Substitutions in a nanobody directed at a bacterial transcriptional repressor

The site on this bacterial transcriptional repressor poses a mixed chemical problem. Methionines and aromatic rings lie near acidic and basic side chains and exposed loop backbone, so a binder must cover nonpolar surface while offering partners to the polar groups it shields from water. All structures and binding outcomes here are computational predictions, not measurements.

Target sequence: MKMMTTAQLSDYLKAKGVRPSAQRIAILRYLMENPVHPTVEKIHEALVHDMPSLSLTTVYNTLNCLVAADCGVTMLTPDSRNAHFDFIEHPHAHTYCRSCGAIMDMELGGALSGDDCRGGFHVERVDVCYRGLCSDCYAKLN

Starting nanobody: DVQLQESGGGLVQAGGSLRLSCAASGSILAIFNIGWWRQAPGKEREFVARIMMGSLTDLADSVKGRFTISIDSAENTLALQMNRLKPEDTAVYYCFAYDRRDYWGQGTQVTVSS

The two are predicted to dock like this:
């Protein structure tokens, strides 16, 4: 992915109705550059060296803001206790292993569409996830 | 909901130019990913160009140097300027957006004659 400038990220956040800040831009940039499904703690650890006043609470609140404003960020919940975050450039699915918590990307073979919904439902968002066991964890059960 | 309406398709001789336009509902700068795909008869739909987050552009290798993608924020439209057109550019061109889900326009035919 090409790097976006601070000005480009700021202009995008403004277009989404989000007041830009150095911390919000840094968090968004980290997600764009690091597609590893990080937790709040991982993001904080990565940024706190360069931004010593950054708190875990600020990271969490910023991520929730970015999700709520549809800034390309989504929350992934492989379990009820550990939220992960992802920057979604294009539609794809996620697999969640319930045993080890691994999150993997899975490409979809076609466009996601809300046109298949019936009863006049107006689709605004489509998320696809598969929940189960990765091959390593499945092998351990057998 | 994002609604997309293409215009500007037509017939042109090889070496010629066309400008496609896509009107979007709502602010186009707020659309996360907007761009163009094309589909030739009997082929799968293929990527042409996109703008992500209002400013980050990407073009398919086959069109780099010939096509330019841009947003006109005053008109709230996406444009695809297609120069030095080749017969292999003949396709239906779809305006496409991704903003939490896919949105597609109806498509506009571009035909490049030799």

Numbering is sequential along each chain and follows no antibody scheme. In the starting model, CDR1 meets target A15, K16 and the region around F87. CDR2 covers the target's N-terminal residues and pairs binder R50 with target E89, while CDR3 reaches target D70, H90, P91 and the loop around R125. Each trial modifies the incumbent, the best design so far.

Trial 1 makes L56D+D99I, and the variant is predicted to bind far less strongly than the starting design. Binder L56 in CDR2 originally rests against target K2 and M4, while D99 in CDR3 grazes target K16, D70 and E124. The variant has no reliably modelled position on the target. Placing a charge beside methionine or removing one near lysine could each be costly.

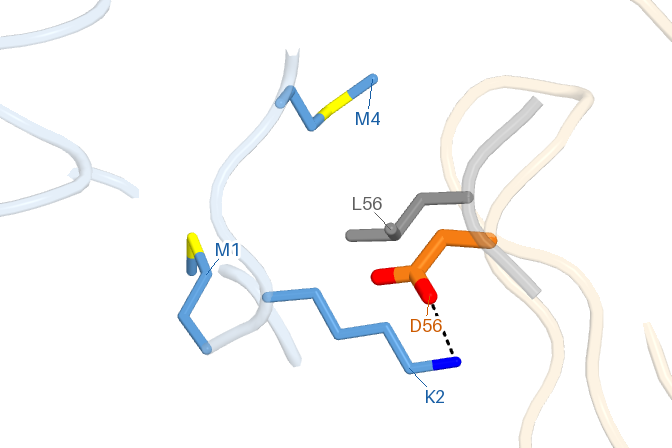
L56D with target M1, K2 and M4, with the old side chain gray, the new one orange and target residues blue. The close-ups each come from a single predicted structure, whose polar contacts are dashed; some don't hold up in repeat predictions, and the text doesn't count them.

In trial 2, L29V+S55D is predicted to be strongly detrimental to binding. Binder L29 in CDR1 only brushes target Y12 and A15, and S55 in CDR2 lies against target Q8. No dependable complex emerges. Partial burial of the new carboxylate is one possible penalty, but the valine may also contribute.

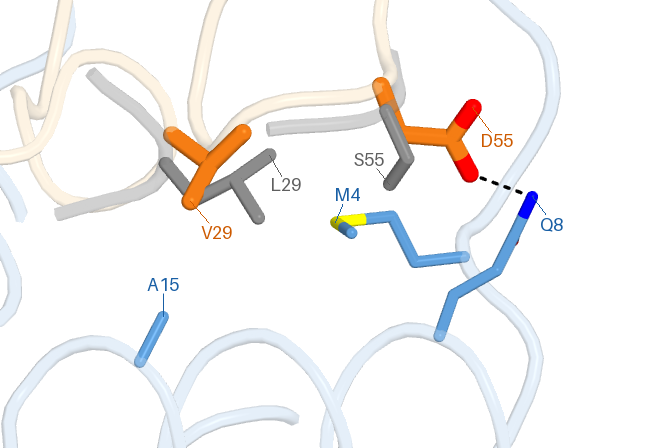
S55D and L29V with target M4, Q8 and A15.

With M52L+F96N in trial 3, the modelled interaction gains strength over the incumbent. Binder M52 in CDR2 touches target M1, F87 and E89, whereas leucine retains only E89. Neither residue at binder position 96 contacts the target consistently, so the contacts do not explain the gain. Leucine's lower flexibility may help, as may a change within the nanobody. Both substitutions are carried forward.

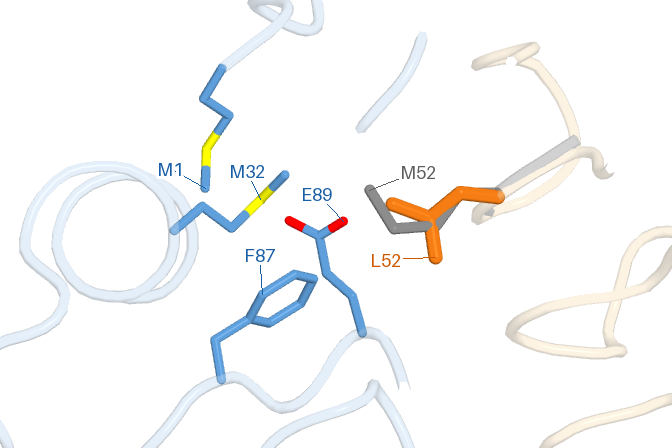
M52L with target M1, M32, F87 and E89.

Trial 4 sets L52I+S55H against the incumbent, and the predicted advantage goes to the incumbent. Isoleucine still meets target E89, and histidine reaches target M4 as well as Q8. However, binder R50 loses its salt bridge to E89, and binder Y98 loses its contact with that glutamate. These losses plausibly outweigh the added packing.

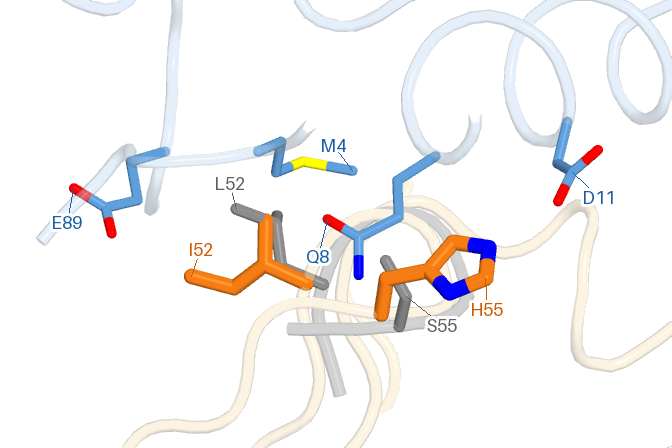
S55H and L52I with target M4, Q8, D11 and E89.

The Y98K+Y103W variant of trial 5 is expected to bind much more weakly. In the incumbent's CDR3, Y98 lies across target I88, E89, H90 and P91, while Y103 merely skims target V123 and E124. The variant cannot be placed with confidence. Exchanging a broad ring for a flexible, charged chain seems the likelier cause, although tryptophan's effect is not isolated.

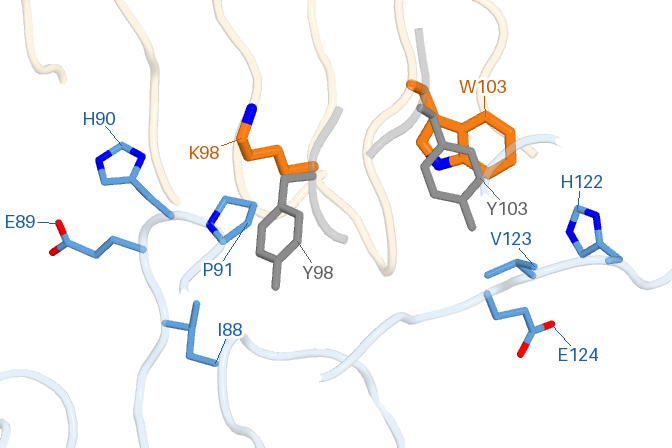
Y98K and Y103W with target I88 to P91 and H122 to E124.

In trial 6, Y98F+D99F is computed to be highly detrimental. Binder position 98 keeps its ring but loses the hydroxyl, and position 99 loses the carboxylate that, in this incumbent, forms a salt bridge with target K16. Losing that charge pair is a reasonable explanation, but the variant's geometry is uncertain and the hydroxyl may matter too.

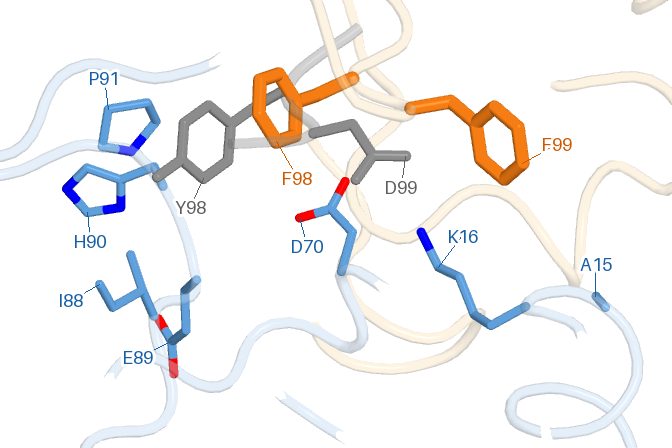
Y98F and D99F with target A15, K16, D70 and I88 to P91.

With T57Y+Y98T in trial 7, the predicted interaction loses a great deal of strength. Binder T57 in CDR2 has only a glancing contact with target K2, so the more evident loss is the Y98 ring. Threonine is presumably too short to span target I88 to P91, though no trustworthy model shows either new side chain's contacts.

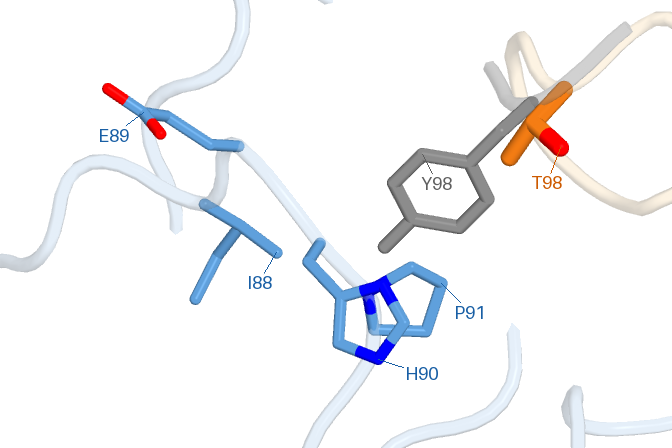
Y98T with target I88, E89, H90 and P91.

Trial 8 compares A30Y+N33K with the incumbent, and the prediction favors the incumbent. In CDR1, position 30 keeps its contact with target A15 and its backbone hydrogen bond to K16, and tyrosine adds packing against K16. Lysine at binder position 33 preserves the hydrogen bond to the target E89 backbone. Yet CDR3 loosens: Y98 leaves target I88, R100 loses its backbone pairing with target V126, and R101 stops packing against target V123. The larger side chains may shift how the nanobody sits.

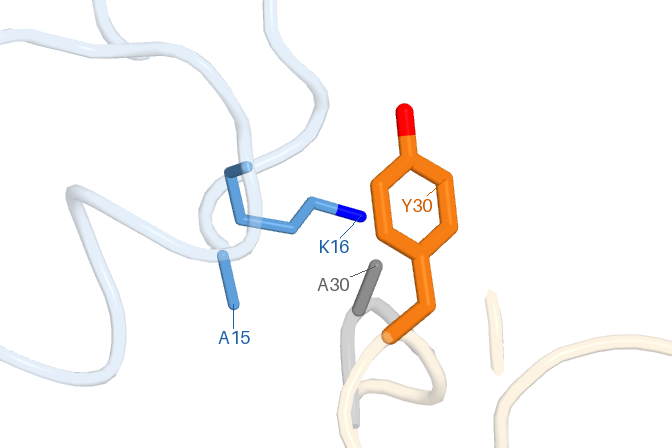
A30Y with target A15 and K16.

The R50N+R101N variant of trial 9 is computed to bind far less strongly. Binder R50 supplies the salt bridge to target E89, and R101 runs along target V123 to V126, hydrogen bonding to the V123 backbone. No convincing complex is found. Short, neutral asparagine is unlikely to fill either role, but the two costs cannot be separated.

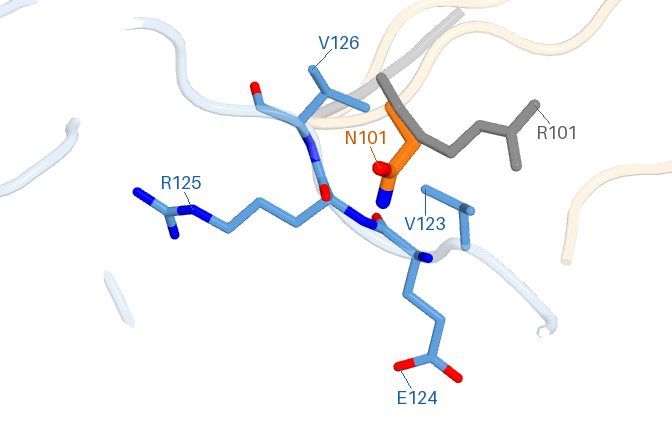
R101N, overlaid on the earlier design's pose, with target V123, E124, R125 and V126.

In trial 10, L29V+I31L is predicted to be detrimental. Before and after, binder position 29 lightly touches target Y12 and A15, and position 31 grazes Y12. The contacts offer no explanation, although altered branching could affect the shape of CDR1.

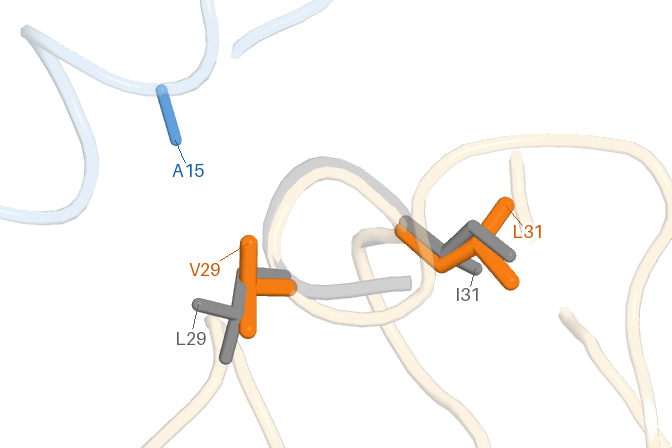
L29V and I31L with target A15.

With Y98P alone in trial 11, the computed interaction weakens sharply. The variant has no well-defined binding mode, and here the loss belongs to one position. Proline removes the ring that covers target I88 to P91 and also constrains the binder's backbone, so both lost packing and a distorted CDR3 are plausible causes.

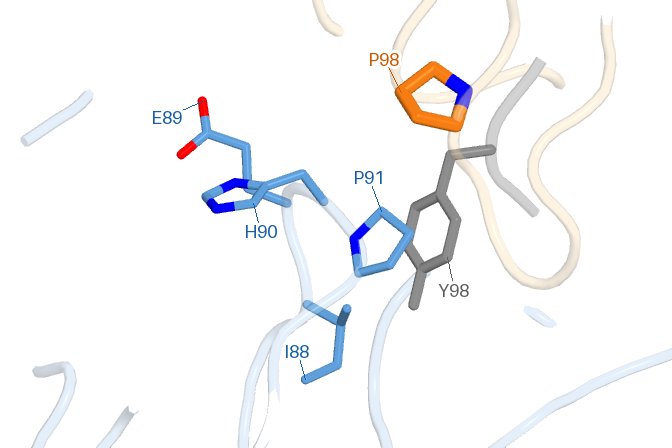
Y98P with target I88, E89, H90 and P91.

Trial 12 sets M53F+L56F against the incumbent, which holds a large predicted advantage. Binder M53 in CDR2 sits among target M4, Y12, M32 and F87, with binder L56 alongside on target K2 and M4. The variant's placement is unresolved. Phenylalanine matches the largely nonpolar surroundings, but rigid rings may not fit where the aliphatic chains do.

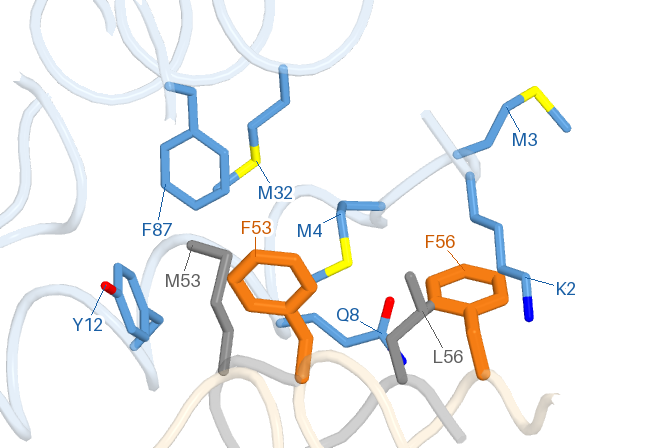
M53F and L56F with target K2, M3, M4, Q8, Y12, M32 and F87.

The A30S+L52S variant of trial 13 is predicted to bind less strongly. Binder S30 keeps alanine's contacts with target A15 and K16, but S52 has no consistent partner. Target E89 also loses binder R50 and Y98, as in trial 4, and binder F32 slips off target C71. The recurrence suggests that leucine at position 52 helps organize the side chains around E89.

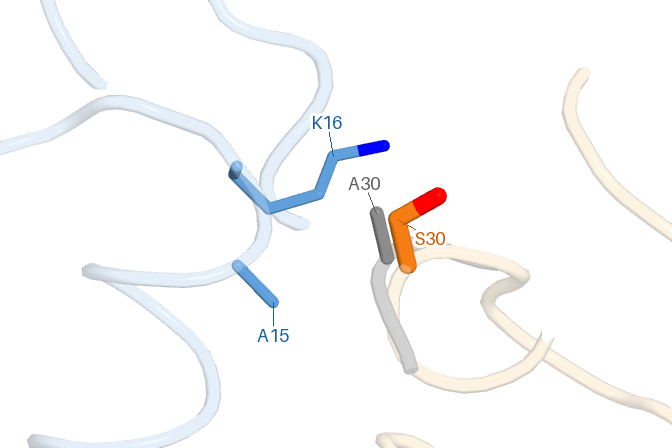
A30S with target A15 and K16.

In trial 14, L29F+D99E is predicted to be beneficial. Binder F29 remains at the fringe of target Y12 and A15, while the longer E99 keeps the salt bridge to target K16 and also touches D70. Binder R101 gains target G114 but leaves V126, and R100 loses its backbone pairing with that valine. Glutamate's reach may suit the salt bridge, or phenylalanine may steady CDR1. Both substitutions are carried forward.

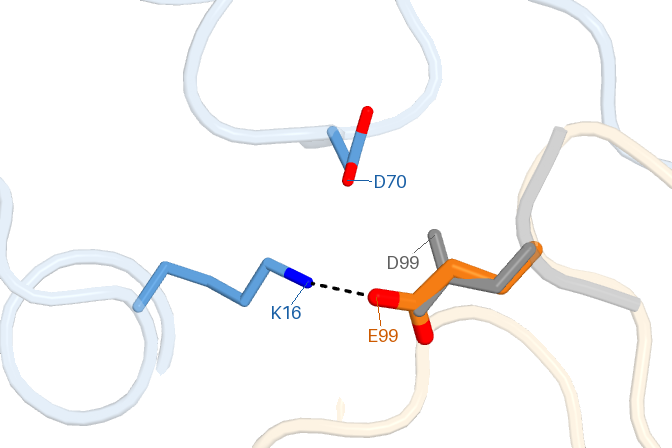
D99E with target K16 and D70.

With M53V+E99D in trial 15, the modelled interaction is far weaker than the incumbent's. The variant's contacts cannot be assigned reliably. Since earlier incumbents tolerate aspartate at binder position 99, suspicion falls mainly on valine, which is probably too short to reach into the cluster of target M4, Y12, M32 and F87.

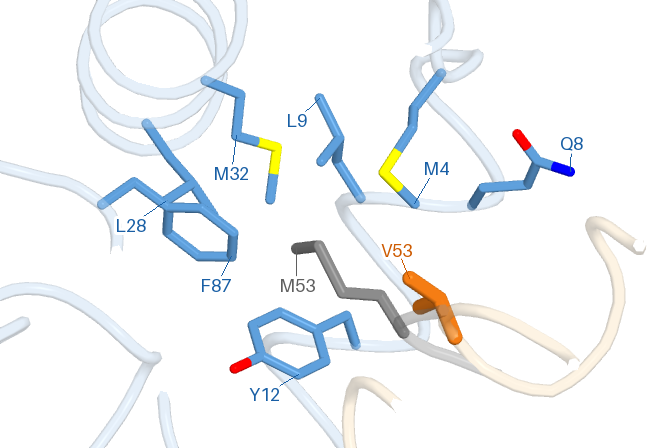
M53V with target M4, Q8, L9, Y12, L28, M32 and F87.

Trial 16 compares F32I with the incumbent, and the predicted advantage goes to the variant. In CDR1, phenylalanine touches target C71, G72, F87, I88 and E89, whereas isoleucine keeps just F87 and E89. Binder N33 gains a further hydrogen bond to E89, and R100 recovers its backbone pairing with target V126, although binder L52 and R101 lose contact with target F87 and G114, respectively. The smaller side chain may let polar partners settle closer. F32I is retained.

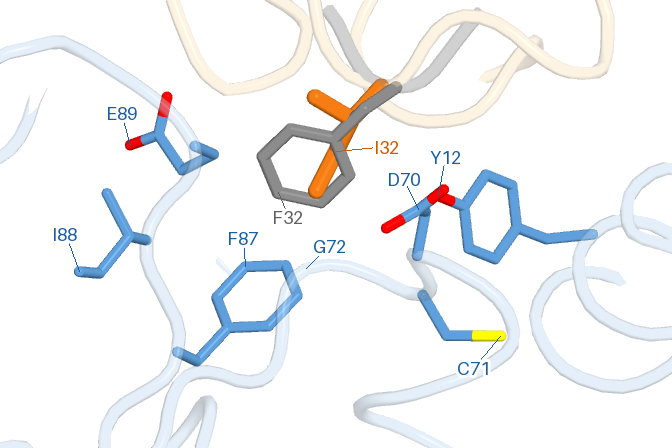
F32I with target Y12, D70, C71, G72, F87, I88 and E89.

The best design overall carries L29F+F32I+M52L+F96N+D99E. Its interface is modelled with confidence, and it is predicted to bind far better than the starting nanobody.

Final sequence: DVQLQESGGGLVQAGGSLRLSCAASGSIFAIINIGWWRQAPGKEREFVARILMGSLTDLADSVKGRFTISIDSAENTLALQMNRLKPEDTAVYYCNAYERRDYWGQGTQVTVSS

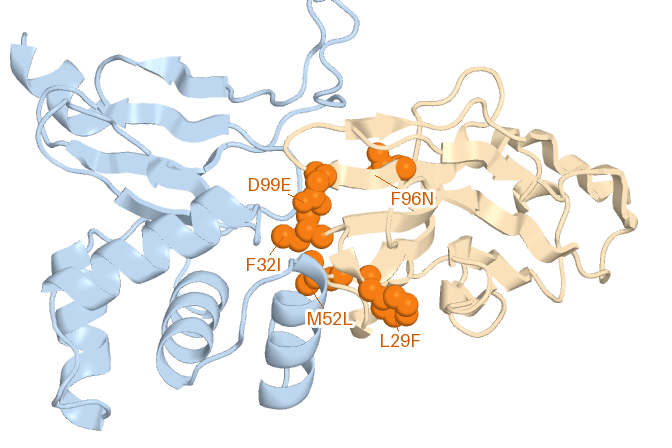
The whole final complex, with the target pale blue, the binder pale orange and side chains that differ from the start as orange spheres.

The predictions favor a binder that surrounds target E89 with a cation at position 50, a hydrogen-bonding asparagine at 33, leucine at 52 and isoleucine in preference to phenylalanine at 32. They also favor tyrosine at 98 across target I88 to P91, flexible methionine at 53 in the nonpolar cluster, and an acid at 99 facing target K16. In the best model, binder R100 and R101 hydrogen bond to target loop backbone and form salt bridges with target D70 and D115, respectively.

The predictions disfavor replacing binder Y98, placing a ring or a short branched chain at 53, making 99 nonpolar, adding acids at 55 or 56, enlarging 30 and 33 together, or removing the arginines at 50 and 101 together. Only F32I and Y98P are tested singly, so the other preferences are inferences from paired substitutions and modelled contacts.